The binder covers a largely helical surface of an XkdX family protein from Ligilactobacillus, where aromatic side chains and methionines lie among glutamines and charged residues. It is a minibinder of 94 residues, and it meets this surface with its first and fourth helices. All structures and binding outcomes described here are computed predictions, not measurements.

Target sequence: MENGLAKKSPTVIKKQFEDQEMLWFPVMMGIATKAEMDKATMAEIQLLNEVANKKLELQRGLGLDGE

Starting binder sequence: SKEEKEEDEKIIAYFFIQRLEQLLKPIKKHPKASEEDIKRVEEIKRKIEETGVLSEKDMNFLLNLKARVGPGEASIYVEALANMRKAQQEALAQ

Backbone model:
């Protein structure tokens, strides 16, 4: 059984990282700290991810002109 | 808990490796990035695969690379690596 094994199935591992990316993406983009994300509600996490995506889009637009 | 901290460390290392793989694409095409820069980034990735840690020396190299290549896709990934390393350092201090 999966509970008796040290390693999770590939599908469970992928979902775990996808869920973790939602928490870590705003940290990567400098929008929030890990501590802030750990305390955030789901609504706040979704908003912070939207803000982080906007920052990424803006950074990519600036990069097209300069690099 | 200790188990949660160890899991966070593995997740952080996974994201380091992902961002270094993402960084390789724009620097391979960037006129201010050399073949030596590419090999150094690949070496950093291998060291993290083995140790789980992005060292200060390697982070400083990446920041110097960021400054050299300027704004753009590569800079985005180096900034992400720096922010994740800061989170790793804060987790280790606790």
């Amino acid at each position: 059984m999966e509970n008796g094994l040290a390693k999770k199935s590939p599908t469970v591992i992928k979902k775990q990282f996808e869920d973790q990316e939602m928490l870590w993406f705003p940290v990567m983009m400098g929008i929030a700290t890990k501590a802030e994300m750990d305390k955030a509600t789901m609504a706040e996490i979704q908003l912070l991810n939207e803000v982080a995506n906007k920052k990424l889009e803006l950074q990519r637009g600036l990069g097209l002109d300069g690099e | 808990s200790k188990e949660e901290k160890e899991e966070d460390e593995k997740i952080i290392a996974y994201f380091f490796i992902q961002r270094l793989e993402q960084l390789l694409k724009p620097i391979k095409k960037h006129p201010k990035a050399s073949e030596e820069d590419i090999k150094r980034v690949e070496e950093i990735k291998r060291k993290i695969e083995e140790t789980g840690v992005l060292s200060e020396k390697d982070m400083n190299f990446l920041l110097n690379l960021k400054a050299r290549v300027g704004p753009g896709e590569a800079s985005i990934y180096v900034e992400a690596l720096a922010n994740m390393r800061k989170a790793q350092q804060e987790a280790l201090a606790q």

At the outset, I11, I12, Y14, F15 and R19 on binder helix 1 together cover target F17, Q20, E21, W24 and M28. On helix 4, A80, N83 and M84 gather around target M28, while E73, I76, Y77 and E79 face target L56, Q59 and R60. Each candidate is made from, and compared with, the current lead, meaning the best design so far.

The first candidate carries A80M on helix 4, and scoring it suggests far better binding to the target. Alanine reaches only target M28, whereas methionine keeps that contact and extends to target M29 and L56. Its long, flexible, nonpolar side chain probably fills hydrophobic space that a methyl group leaves empty. This candidate becomes the current lead.

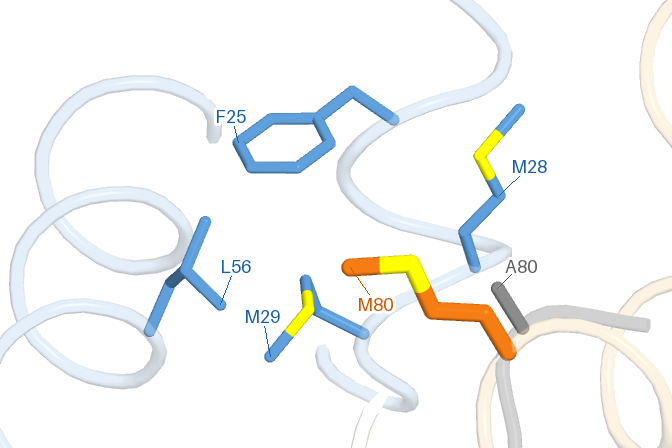
A80M is shown with the old side chain in gray, the new one in orange, and target F25, M28, M29 and L56 in blue. In every panel, a dashed line is a polar contact in that particular model; the text follows the consensus of the predictions, so the two can differ.

A candidate combining E4Q and E9L on helix 1 is predicted to be a better binder than the current lead. Neither glutamate has a lasting contact with the target; afterwards, Q4 just grazes target K34 and L9 still has no partner. Elsewhere, binder M84 gains target V27 and binder F15 loses target Q20. These small shifts do not clearly explain the gain, and neither substitution can be credited alone. Both are carried forward alongside A80M.

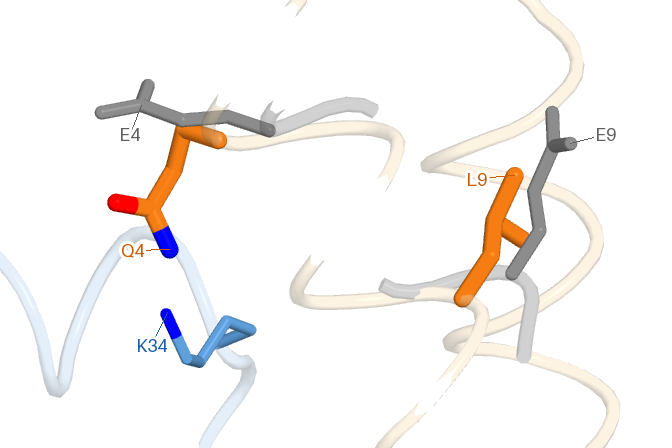
The binder substitutions E4Q and E9L are shown with target K34.

The I12M variant is expected to engage the target about as strongly as the current lead does. Both side chains rest against target W24 from helix 1, so either nonpolar shape seems adequate beside that ring. Binder M84 loses its contact with target V27 at no evident cost. The lead keeps I12.

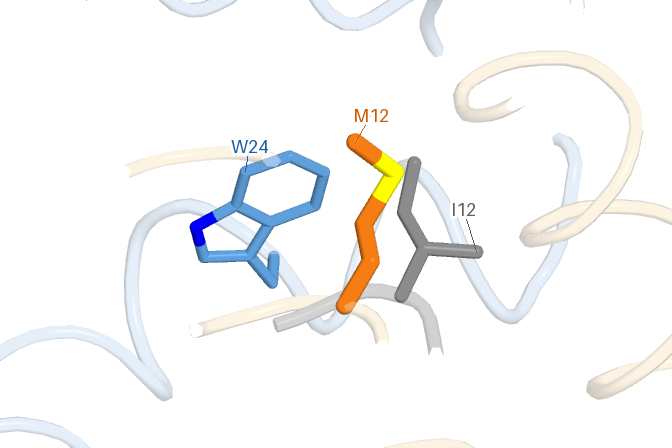
I12M is shown beside target W24.

Scoring E7P together with F15R, both on helix 1, suggests far poorer binding. Binder F15 lies against target E21, W24 and M28, and arginine trades all of that packing for a salt bridge to E21. Proline loses the faint contact of E7 with target Q20 and, lacking a backbone amide hydrogen, may also disturb the helix. Lost hydrophobic cover and a strained helix are both plausible causes, which this pair cannot separate. Neither substitution is kept.

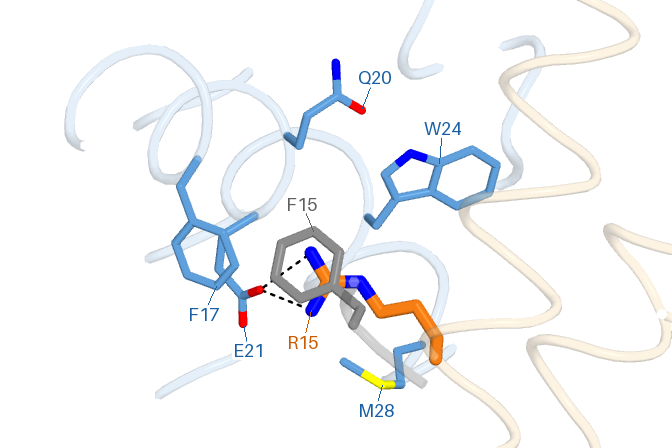
F15R is shown among target F17, Q20, E21, W24 and M28.

The K10T candidate is modelled as roughly as good a binder as the current lead. Neither lysine nor threonine at this helix 1 position keeps in contact with the target, so the exchange has no obvious interaction to break or add. It is not carried forward.

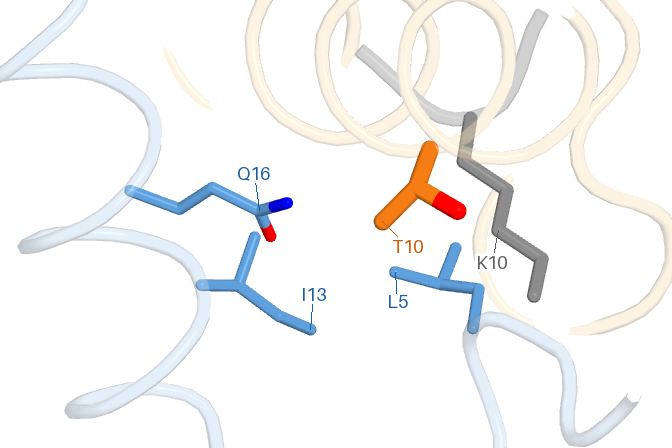
K10T is shown with target L5, I13 and Q16.

With M80F, the binder is predicted to engage the target less strongly. In the current lead, this helix 4 methionine touches target M28 and M29, and phenylalanine touches both plus target L56, so the contacts alone do not explain the decline. Taken with the alanine result, it suggests a site that rewards reach but accommodates a flexible chain better than a rigid ring. M80 stays.

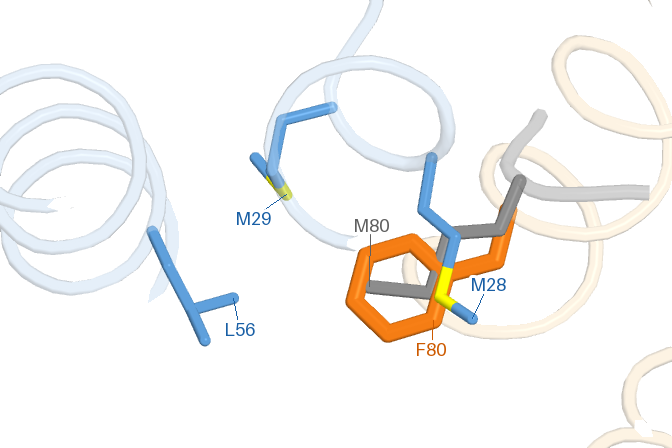
M80F is shown against target M28, M29 and L56.

Scoring E73Y on helix 4 points to poorer binding. The glutamate forms a salt bridge with target R60; tyrosine still lies against that arginine and reaches target G66 and E67, but offers no opposite charge. Binder N83 gains target G30, while binder F15 and I76 lose target W24 and L56, respectively. The added surface apparently fails to repay the lost charge pair and packing, and E73 is retained.

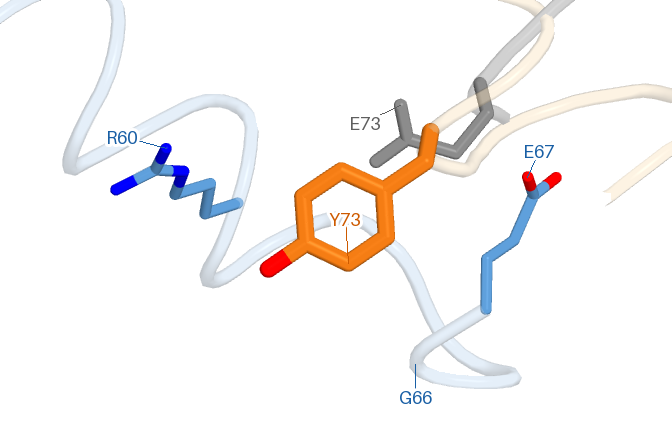
E73Y is shown with target R60, G66 and E67.

The D8L candidate is computed to be a worse binder than the current lead. On helix 1, the aspartate touches target W24 and forms a salt bridge with target K34, although it also sits near the like charge of target D38. Leucine keeps only the tryptophan contact. Binder F15 and A87 pick up target Q20 and W24, respectively, and binder M84 loses target V27. The attraction to the lysine seems worth more than relief from the nearby repulsion, so D8 remains.

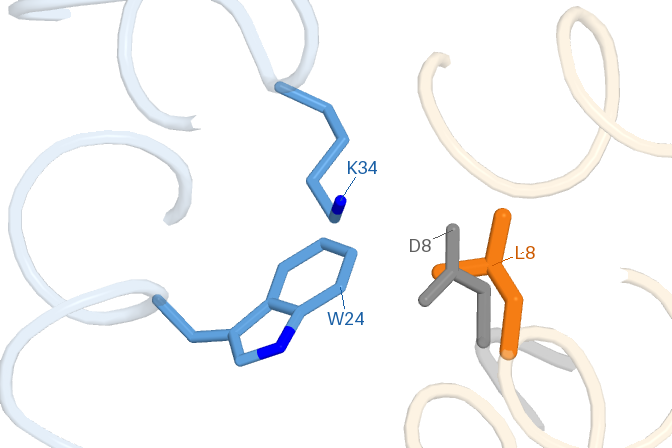
D8L is shown next to target W24 and K34.

The Y77A variant is expected to hold the target about as firmly as the current lead does. This helix 4 tyrosine hydrogen bonds to target R60 in the starting design, but only brushes it in the current lead, and alanine has no persistent contact. The ring therefore appears to contribute little, despite its size. With no gain from removing it, the lead keeps Y77.

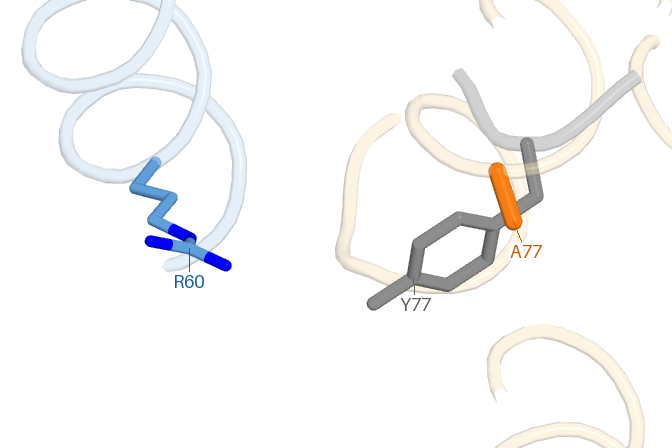
Y77A is shown with target R60.

Scoring the helix 4 pair E73H and E79L suggests much poorer binding. Histidine replaces the salt bridge to target R60 with hydrogen bonds to target R60 and E67, and also rests against the latter. Leucine gives up the hydrogen bond from E79 to target Q59 and only skims target M28 and Q59. The result fits the earlier sign that position 73 favors a negative charge, but the damage cannot be apportioned between the substitutions. Both are dropped.

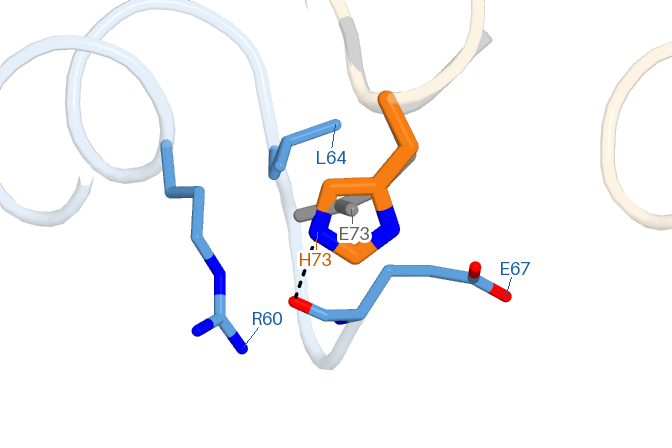
E73H is shown with target R60, L64 and E67.

The I76Q candidate is predicted to be a weaker binder than the current lead. From helix 4, isoleucine spans target L56, Q59 and R60, whereas glutamine contacts only Q59 and hydrogen bonds to its backbone. Binder E73 also loses its packing and salt bridge with target R60, and binder F15 loses target W24. A branched nonpolar side chain here may help seat its neighbors, which the new hydrogen bond does not seem to do. I76 is kept.

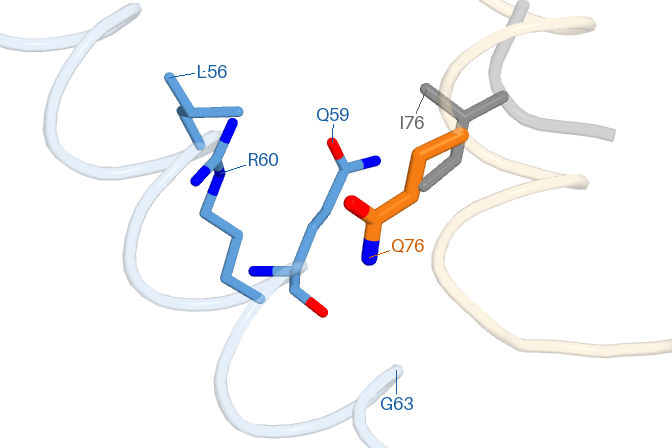
I76Q is shown among target L56, Q59, R60 and G63.

With E49K, the modelled binder engages the target about as strongly as the current lead. The position is on helix 2, outside the two binding helices, and neither side chain has a stable target contact. That probably explains why even a charge reversal matters so little. The lead is unchanged.

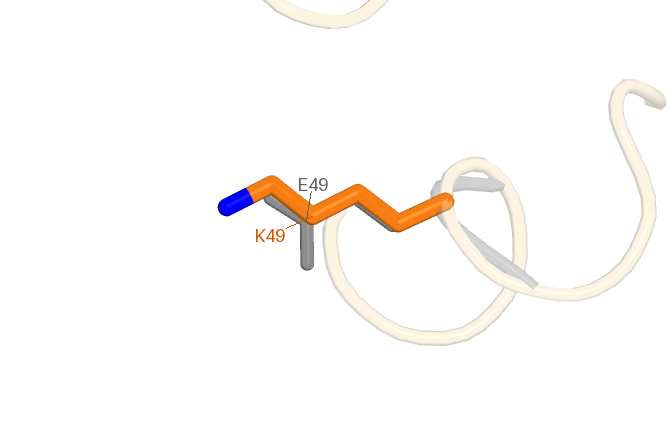
E49K is shown with the old binder laid onto the new pose and no target residue close enough to draw.

Scoring I11V on helix 1 suggests essentially unchanged binding. The smaller valine preserves isoleucine's contacts with target Q20 and W24 and adds target F17, while binder R19 gains a salt bridge to target E21. These additions bring no clear advantage, and either branched side chain appears to serve. I11 stays.

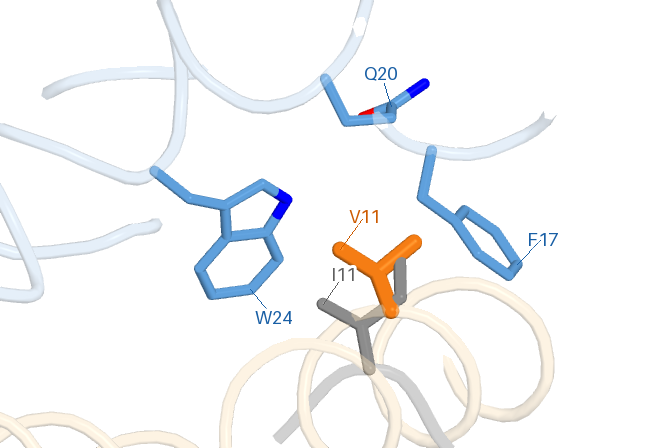
I11V is shown with target F17, Q20 and W24.

The E79D candidate is expected to be about as good a binder as the current lead. Shortening this helix 4 side chain removes the hydrogen bond to target Q59 and leaves only a glancing contact with target M28. That bond thus looks dispensable, at least while the position remains acidic. The lead retains E79.

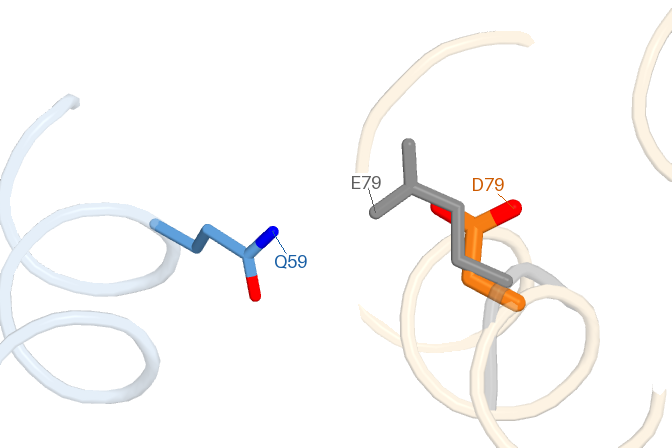
E79D is shown with target Q59.

The K10G variant is predicted to engage the target more strongly than the current lead does. Lysine has no lasting target contact, and glycine comes only marginally within reach of target I13. More changes elsewhere: binder E7 and I11 both meet target Q16, and binder E79 gains a salt bridge to target K55, while binder F15, R19 and E73 lose packing against target W24, M28 and R60, respectively. Since threonine made no clear difference, removing the charge is unlikely to be enough. Having no side chain may let helix 1 settle differently, even though glycine usually destabilizes helices. This candidate becomes the current lead.

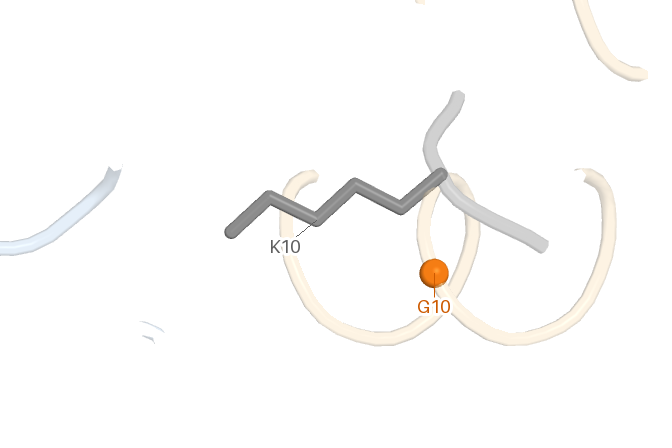
K10G is shown with no target residue near enough to draw.

Scoring A87E on helix 4 suggests much the same binding as the current lead's. Alanine lightly touches target W24 and V27, whereas glutamate lies along target V27, T33 and K34 and hydrogen bonds to the backbone of K34. Binder M84 meanwhile loses target V27. That loss, or the cost of drawing a charged group partly out of water, may offset the new contacts. The substitution is not adopted.

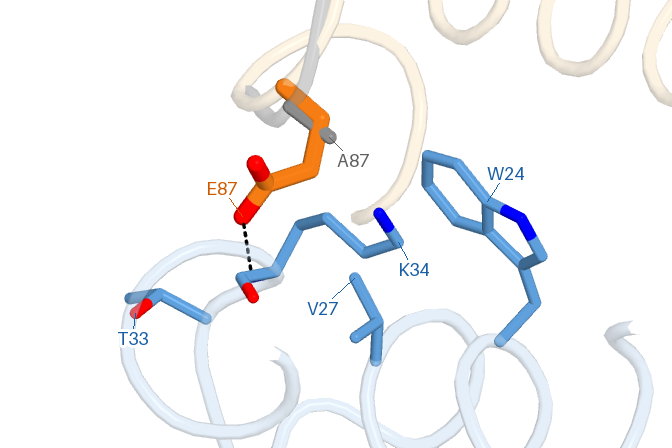
A87E is shown with target W24, V27, T33 and K34.

The best design overall carries E4Q, E9L, K10G and A80M. It is predicted to bind far better than the starting design, and its interface is modelled with confidence.

Final binder sequence: SKEQKEEDLGIIAYFFIQRLEQLLKPIKKHPKASEEDIKRVEEIKRKIEETGVLSEKDMNFLLNLKARVGPGEASIYVEMLANMRKAQQEALAQ

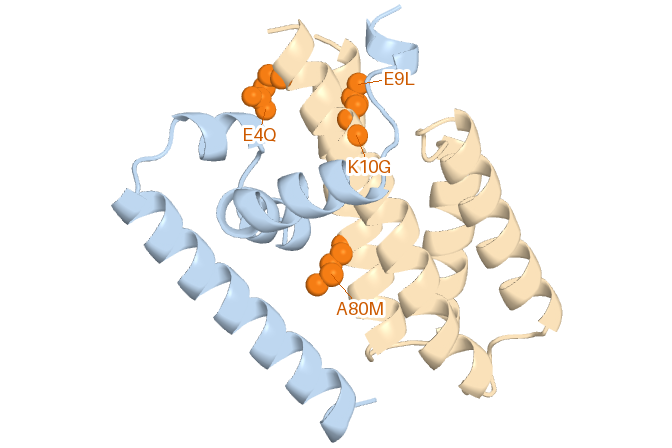
The final complex is shown with the target in pale blue, the binder in pale orange, and the side chains that differ from the start as orange spheres.

The predictions favor a binder with a nonpolar center over target W24, V27, M28, M29 and L56. Methionine is the best of the residues tried at binder position 80, and isoleucine is preferred to glutamine at 76. In the final model, binder I11, I12 and M84 cover target W24, binder Y14 lies against target I13, K14 and F17, and binder F15 and N83 meet target M28, the asparagine through a hydrogen bond to its backbone. Of these, Y14, N83 and M84 are never varied, so their importance rests on contacts alone.

Around that center, the predictions favor acidic side chains at binder positions 8 and 73, paired with target K34 and R60. They also favor glycine at 10 and the combination of Q4 and L9, for less clear reasons. Positions 11, 12 and 79 tolerate the conservative substitutions tried, and 49, 77 and 87 tolerate larger changes. The substitutions to avoid are those that trade either salt bridge for more bulk, make position 76 polar, or put alanine or phenylalanine at 80, along with the pairs E7P with F15R and E73H with E79L.